# Side-chain swaps in a nanobody against an MBL fold hydrolase

The target is a metallo-β-lactamase (MBL) fold hydrolase from Thermoproteaceae, or possibly one domain of it. Its binding site pairs a largely hydrophobic helical patch with loops and strands bearing charged and aromatic side chains.

Target sequence: MEVYIIKGMSNSYLTSDGVLIDAGAKADNVIKTTKEHGIGIKYLFITHYHIDHIRYAWSIAKAFNCRVVASIPESAIIEGREKPRNAGLLQSLFSSMVRVKSVNVDIKVNDGEAIEGYRAVYAPGHTPGSTAYLKGDLLFSGDAVVERGGKPALPPRMFTLDVGKATESFNKLLSLRPRTIYPGHGSPISLGT

Starting nanobody: DVQLVESGGGLVQAGGSLRLSCAASGFTIIDYMMYWGRQAPGKGREWVSGIMGPDGNTNYASSVKGRFTISRDNAKNTLYLQMNNLKPEDTALYYCARFDYKRWYSDDATYWGQGTQVTVSS

Folding the sequences together gives this model.
């Protein structure tokens, strides 16, 4: 399976089997990448509700007529039915200054539920319902695991609601022993064999 | 090197006005989210107002909306806060800050100035 990184406010990952993980990349860049590789998008998977991961979700979903997948706890905020919970001063200001259209979540997944072989792994702490998606040995972690200095790292404390839970989730995700982590920020991390 | 230098603070009677300035050097303010925060004695920091991006999108804390106006002069690389109808609860150290929203995930994405004191007497 091929995985293409599309840079934006956060990383978006296009997989050769027609999944896009997170919507931090502009729709025009996603369209360009799909045309370059001859890949359609059937699903948009969202890891969590932070604006840098959902900013272009509405426009991407419209452009591809794809189905939006997110965890049950994240869905209310992604759909605009609840206000996002912010970790502090800076996140509250930044979130108030960026307009993001709400998008319907077509498939709301439970922990352990798989869509197209992508298993949802609940990883709370960064947000209440932050979720990674595991396909084989490839882990799309959102911000539950980020890359710093070539290694797995916790997301910045200033944007993390519950550092204790985020630490537990970080350890849980690493215990799955993925071969490659595709983080929301930084470069993909190869953990090898 | 990055510098943020606030000025224009002072003592003012309730109902009065002040204009704060933040002179920026070492970077171009239009490329960042610029904001004013404040910290009253014995209280945590709170944000007051921000301005972001080439289009100058702004927002205000509910406690200051309609009374305070953020603006910038890109030619002078300077951020302003016009504070009207000041109240005793506006008394605080006011600081200017820069946030690199393109690198928000980095621990070094924020830079603060030293602040300027505003005291509002009743």
């Amino acid at each position: 399976m091929e995985v293409y990184i599309i840079k934006g406010m956060s990383n978006s990952y296009l997989t050769s089997d027609g999944v896009l993980i997170d919507a931090g990349a502009k729709a025009d860049n996603v369209i360009k990448t799909t045309k370059e590789h001859g890949i359609g998008i059937k699903y948009l998977f969202i890891t969590h509700y932070h604006i840098d991961h959902i900013r272009y979700a509405w426009s991407i979903a419209k452009a591809f007529n794809c189905r939006v997948v997110a965890s049950i706890p994240e869905s209310a905020i992604i759909e605009g039915r609840e206000k996002p919970r912010n970790a502090g001063l800076l996140q509250s200001l930044f979130s108030s200054m960026v307009r993001v259209k709400s998008v319907n979540v077509d498939i709301k997944v439970n922990d352990g539920e798989a869509i197209e072989g992508y298993r949802a792994v609940y990883a709370p702490g960064h947000t209440p319902g932050s979720t990674a998606y595991l396909k084989g040995d490839l882990l799309f972690s959102g911000d539950a695991v980020v890359e710093r200095g070539g290694k797995p790292a916790l997301p910045p404390r200033m944007f993390t609601l519950d550092v204790g839970k985020a630490t537990e989730s970080f350890n849980k995700l690493l215990s799955l022993r993925p071969r490659t982590i595709y983080p929301g920020h930084g470069s993909p991390i190869s953990l090898g064999t | 090197d990055v510098q943020l230098v606030e000025s224009g603070g002072g003592l003012v009677q309730a109902g009065g006005s002040l204009r704060l300035s933040c002179a920026a050097s070492g970077f171009t303010i239009i490329d960042y989210m610029m904001y004013w925060g404040r910290q009253a004695p014995g209280k945590g920091r709170e944000w007051v107002s921000g301005i972001m991006g080439p289009d100058g999108n702004t927002n205000y804390a509910s406690s200051v909306k309609g009374r305070f106006t953020i603006s910038r002069d890109n030619a002078k690389n300077t951020l302003y806060l016009q504070m009207n109808n000041l109240k005793p609860e506006d008394t605080a150290l006011y600081y200017c800050a820069r946030f690199d929203y393109k690198r928000w995930y980095s621990d070094d994405a924020t830079y603060w100035g030293q602040g300027t004191q505003v005291t509002v007497s009743s």

Every structure and binding outcome here is computed, and none is measured. Residues are numbered sequentially along each chain, not by an antibody scheme.

At the start, the binder's framework and its three binding loops (CDR1, CDR2 and CDR3) cover the target's helical Leu89, Leu90, Leu93, Phe94 and Met97. CDR3 also reaches target loop residues, including Asp52, Phe159 and His185. Each candidate makes one swap in the incumbent, the best design so far, and is compared with it.

## Tyr105Leu

Might the Tyr105Leu candidate be expected to bind the target more poorly? No; predicted binding is similar, and the incumbent stays. In CDR3, tyrosine rests against target Pro156 and His185, whereas leucine only grazes target Arg148. The ring's contacts therefore seem dispensable in this design.

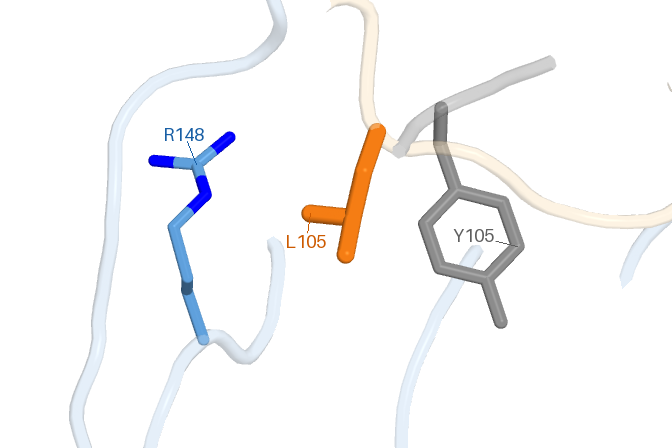
Tyr105Leu near target Arg148, with the old binder laid onto the new pose, the old side chain gray, the new one orange and the target's residue blue. Each close-up shows one of several predicted models, with close polar atoms joined by dashes; a bond that most other predictions lack is treated as absent in the text.

## Tyr101Ile

Does Tyr101Ile leave the binder's affinity intact? No, predicted affinity drops. This CDR3 tyrosine lies against target Phe94, and with isoleucine the binder cannot be placed reliably. A flat ring may suit that aromatic neighbor better than a short, branched chain.

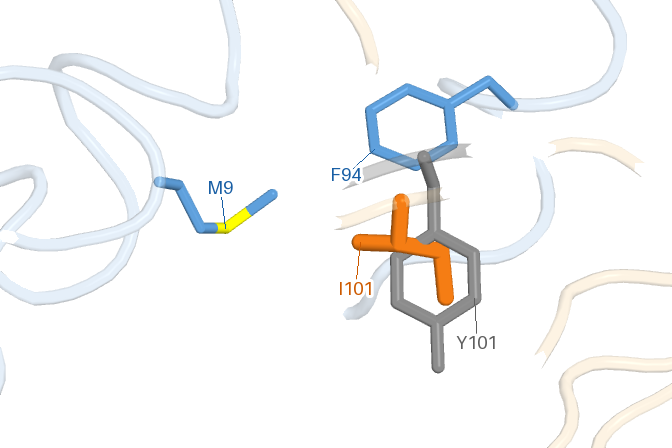
Tyr101Ile beside target Met9 and Phe94.

## Met52Tyr

Does Met52Tyr make this a better or a worse binder? A far worse one, by prediction. The CDR2 methionine touches target Phe94 and Met97, while the tyrosine candidate yields no trustworthy complex. A bulky, rigid ring plausibly lacks room against the helix.

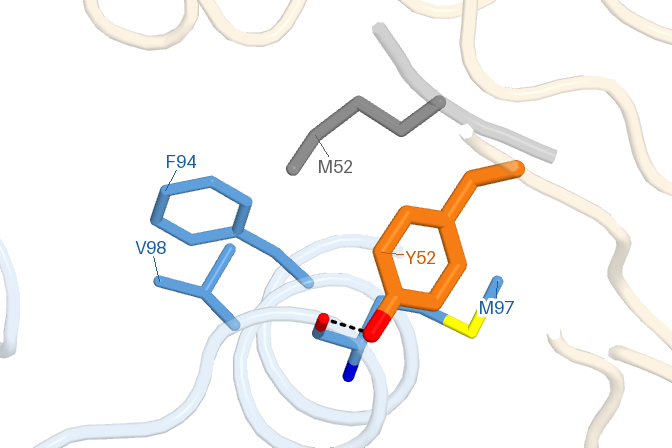
Met52Tyr with target Phe94, Met97 and Val98.

## Trp104Tyr

Is the Trp104Tyr candidate predicted to bind more strongly? No, it appears comparable and is not kept. At this CDR3 position, both rings hydrogen-bond to target Asp52 and pack against it and Phe159. Tyrosine gives up contact with target His185, apparently at little cost.

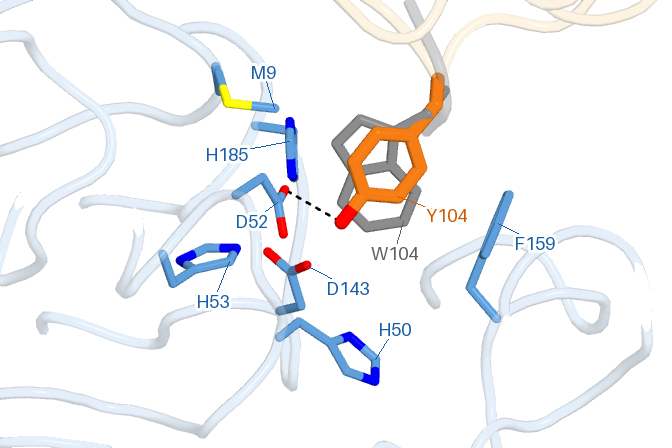
Trp104Tyr among target Asp52, Phe159 and His185.

## Trp104Arg

Might Trp104Arg be expected to weaken binding? No; it is predicted to bind better and becomes the incumbent. Arginine loses tryptophan's contact with target His185 but still lies against Asp52 and Phe159. It forms a salt bridge with target Asp52, where tryptophan offers a neutral hydrogen bond, and also bonds to the backbone of target Met9.

Arginine's flat, charged tip may help by serving both partners at once. The pose also shifts, however: binder Met33 and Trp47 pick up target Leu90, while binder Tyr35 leaves target Leu90 and Leu93. No single contact can take the credit.

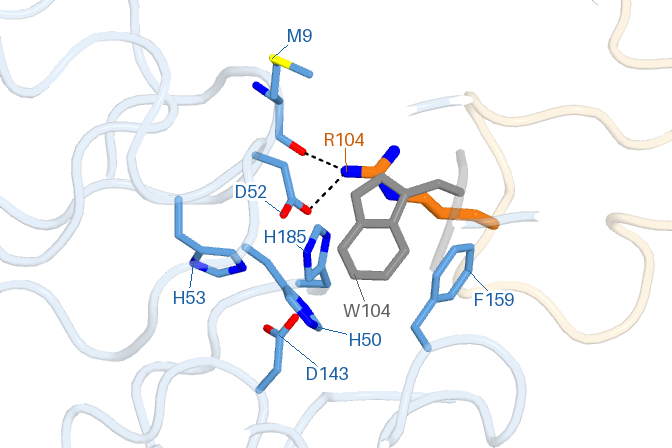
Trp104Arg among target Met9, Asp52, Phe159 and His185.

## Gly50Arg

Does affinity survive Gly50Arg? No, predicted affinity falls steeply. This CDR2 glycine just brushes target Leu93, and arginine leaves the binder without a dependable pose. A long, charged chain probably fits badly so near the hydrophobic helix.

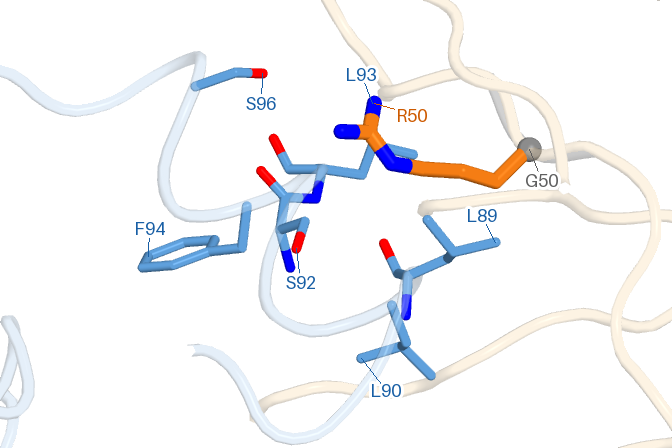
Gly50Arg, laid onto the earlier design's pose, near target Leu89, Leu90 and Leu93.

## Asn59Asp

Would you expect a better or a worse binder from Asn59Asp? A much worse one is predicted. In the incumbent, this CDR2 asparagine hydrogen-bonds to the backbone of target Leu89 and touches Leu93. Aspartate keeps only the latter contact. It lacks the amide's hydrogen-bond donor, and its charge is likely costly beside leucines.

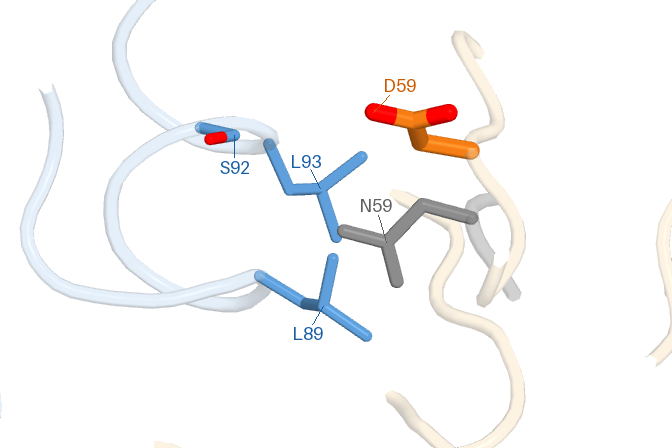
Asn59Asp beside target Leu89, Ser92 and Leu93.

## Asn59Ala

Is the Asn59Ala candidate predicted to bind more strongly? No, it appears to bind more weakly. Alanine still meets target Leu93 but loses the bond to the Leu89 backbone. The loss is milder than with aspartate, suggesting that removing the bond carries one penalty and adding a charge another.

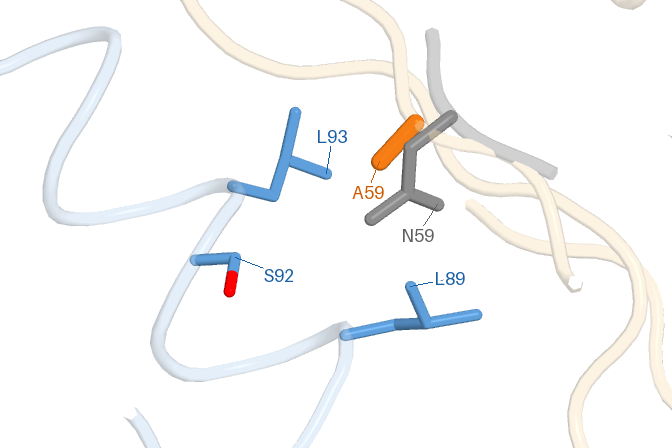
Asn59Ala with target Leu89, Ser92 and Leu93.

## Tyr105Phe

Might the Tyr105Phe candidate bind more poorly? No; similar binding is expected, and tyrosine stays. The incumbent's tyrosine now hydrogen-bonds to target Asp143 and lies against Val146, Pro156 and His185. Phenylalanine loses target Asp143, retains the other three and adds Pro155, so the hydroxyl seems optional.

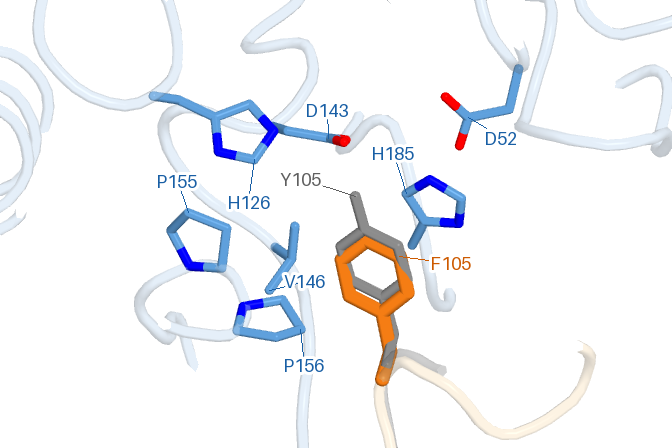
Tyr105Phe among target Asp143, Val146, Pro155, Pro156 and His185.

## Asn57Gly

Does Asn57Gly leave affinity intact? No, computed affinity drops sharply. The CDR2 asparagine rests on target Met97, and no convincing complex emerges with glycine. Removing the side chain may both forfeit that contact and loosen the loop.

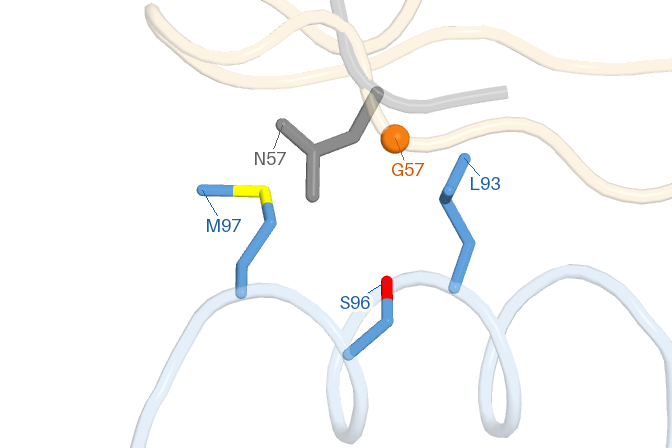
Asn57Gly near target Leu93, Ser96 and Met97.

## Asn59Phe

Is the binder better or worse with Asn59Phe? Far worse, according to the prediction. Asparagine bonds to the target's Leu89 backbone and touches Leu93, whereas phenylalanine gives no reliable pose. Despite the hydrophobic surroundings, the ring may be too large, and it cannot supply the hydrogen bond.

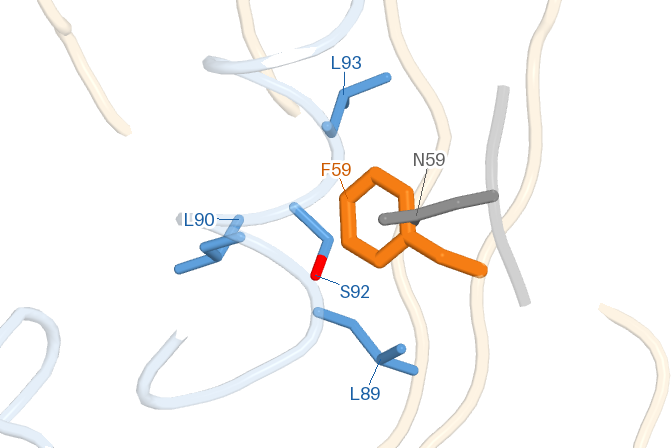
Asn59Phe beside target Leu89, Leu90, Ser92 and Leu93.

## Gly50Ala

Is Gly50Ala predicted to strengthen binding? No, it appears to weaken it. Glycine skims target Leu93 and alanine skims Leu90 as well, but binder Trp47 loses its packing on target Leu90 as binder Tyr35 gains it. Taken with the arginine result, this suggests that even a methyl group disturbs the fit.

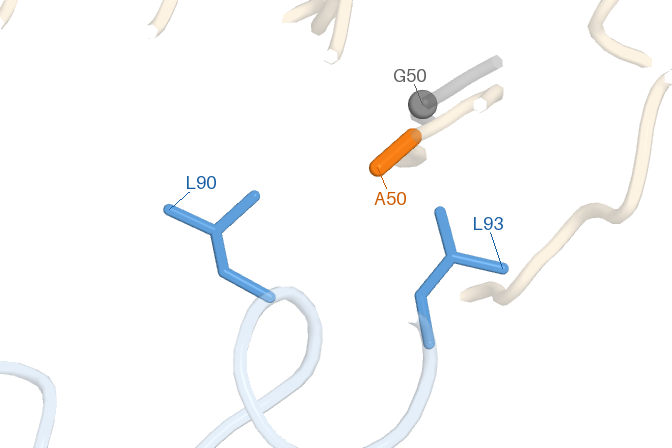
Gly50Ala next to target Leu90 and Leu93.

## Tyr105Ile

Might Tyr105Ile be expected to impair binding? Yes, poorer binding is expected. Isoleucine keeps target His185 but trades Asp143, Val146 and Pro156 for Glu147, while its own backbone bonds to target Arg148. The pose shifts, and binder Asn57 leaves target Met97. A chain that branches near the backbone may fill the ring's space poorly.

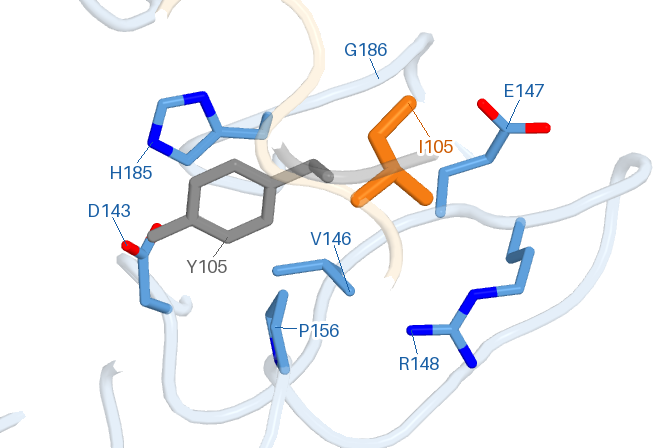
Tyr105Ile among target Asp143, Glu147, Arg148 and His185.

## Tyr105Arg

Does Tyr105Arg preserve affinity? No, modelled affinity drops. Arginine forms a salt bridge with target Glu147 but abandons tyrosine's partners Asp143 and Pro156. The binder moves, and its Asn59 loses the bond to target Leu89. The new charge pair apparently fails to repay these losses.

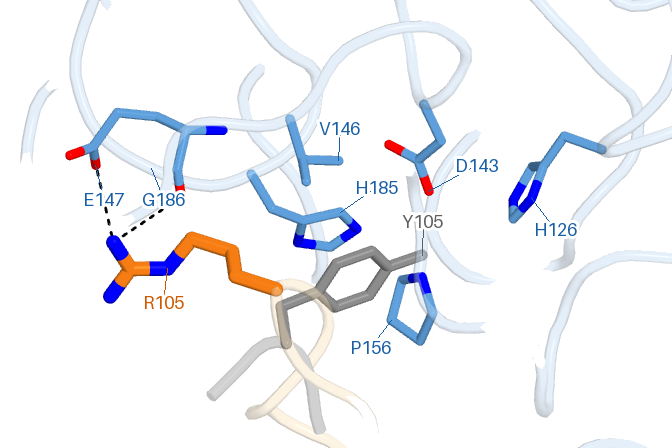
Tyr105Arg among target Asp143, Val146, Glu147 and Pro156.

## Arg104Lys

Does Arg104Lys give a better or a worse binder? A far worse one is predicted. Lysine keeps the salt bridge to target Asp52, but bonds to target Gln91 instead of the Met9 backbone. The pose shifts, and binder Asn59 loses its hydrogen bond. Charge alone seems insufficient, and the flat shape shared by arginine, tryptophan and tyrosine may matter too.

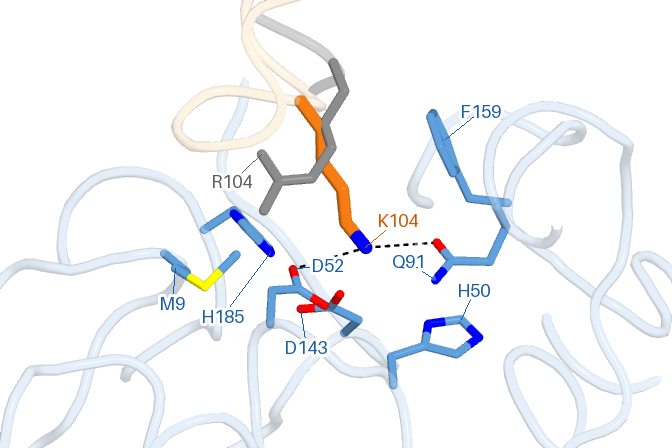
Arg104Lys with target Met9, Asp52, Gln91 and Phe159.

## Met52Gly

Is the Met52Gly candidate predicted to bind more strongly? Yes, it appears to bind far more strongly, and Trp104Arg + Met52Gly becomes the incumbent. Methionine presses on target Leu93, Phe94 and Met97, while glycine scarcely reaches Leu93 and Met97. In exchange, binder Met33 gains target Met97 and binder Trp47 gains target Leu93. Removing bulk may let these neighbors settle against the helix, which also fits tyrosine's poor showing here.

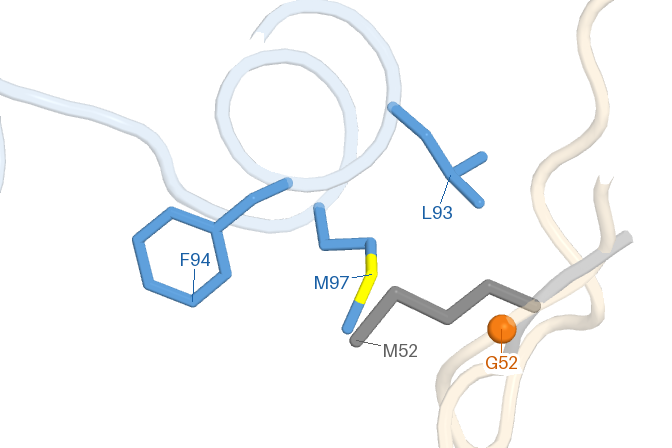
Met52Gly beside target Leu93, Phe94 and Met97.

## Met33Ile

Might the Met33Ile candidate bind more poorly? No; better binding is expected, and the swap joins the incumbent. In CDR1, both side chains contact target Leu90, Leu93, Phe94 and Met97, so these partners do not explain the gain. Among other small changes, binder Tyr101 gains target Met97 and binder Arg104 gains target Phe94. The stiffer isoleucine may sacrifice less freedom on binding.

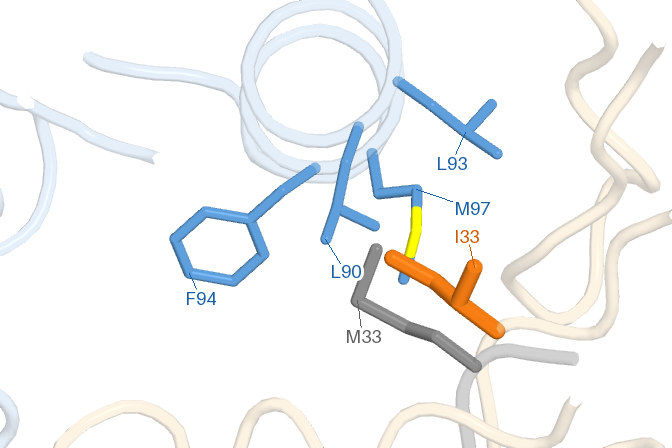
Met33Ile among target Leu90, Leu93, Phe94 and Met97.

## Asn59Asp on Trp104Arg + Met52Gly + Met33Ile

Does Asn59Asp leave affinity intact in this setting? No, predicted affinity drops heavily, and asparagine stays. Aspartate still touches target Leu89 but loses the bond to its backbone, and the salt bridge between binder Asp107 and target Arg148 disappears. The preference for a neutral donor seems to persist despite the surrounding swaps.

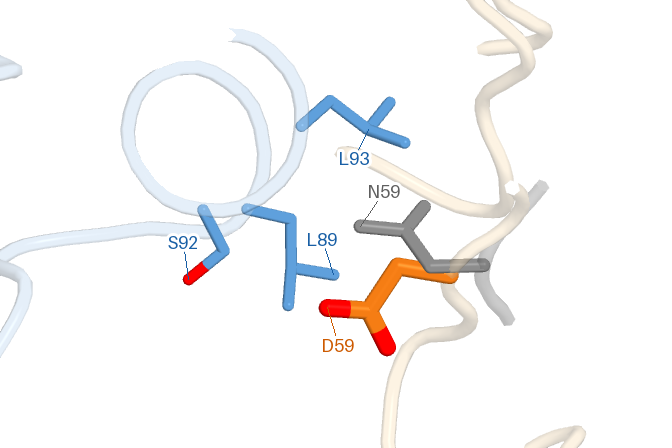
Asn59Asp near target Leu89, Ser92 and Leu93.

## Met33Ile + Met52Gly + Trp104Arg

The best design overall carries these three swaps. It is predicted to bind far better than the start, and its interface is modelled with confidence.

Final nanobody: DVQLVESGGGLVQAGGSLRLSCAASGFTIIDYIMYWGRQAPGKGREWVSGIGGPDGNTNYASSVKGRFTISRDNAKNTLYLQMNNLKPEDTALYYCARFDYKRRYSDDATYWGQGTQVTVSS

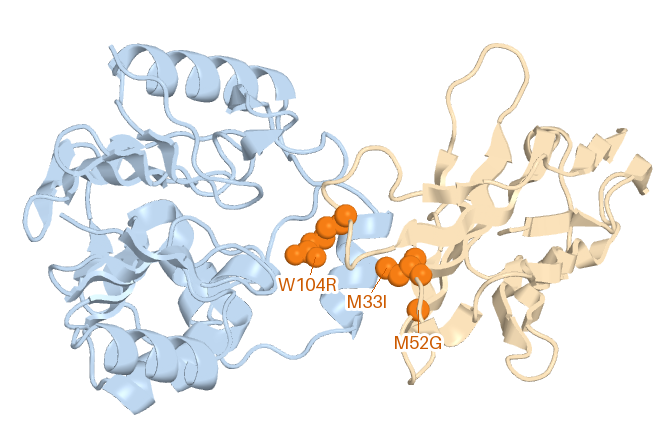
The whole final complex, with the target pale blue, the binder pale orange and the side chains that differ from the start as orange spheres.

## What this target wants from a binder

Against the target's helical patch, the predictions favor hydrophobic cover from binder Ile33, Trp47, Phe99 and Tyr101, with glycines at 50 and 52 that probably leave room for a close fit. They also favor neutral amides at binder positions 57 and 59, which in the final model bond to the backbones of target Ser96 and Leu89, respectively.

Toward the target's loops, they favor arginine at binder position 104, linking target Asp52 and the Met9 backbone. Tyrosine or phenylalanine suits binder position 105, while leucine is tolerated in the starting design, the only one in which it is tried. Binder Asp107 pairs with target Arg148, although no swap tests its importance.

The predictions argue against adding bulk at binder positions 50 and 52, and against glycine at 57, aspartate, alanine or phenylalanine at 59, isoleucine at 101, lysine at 104, and isoleucine or arginine at 105.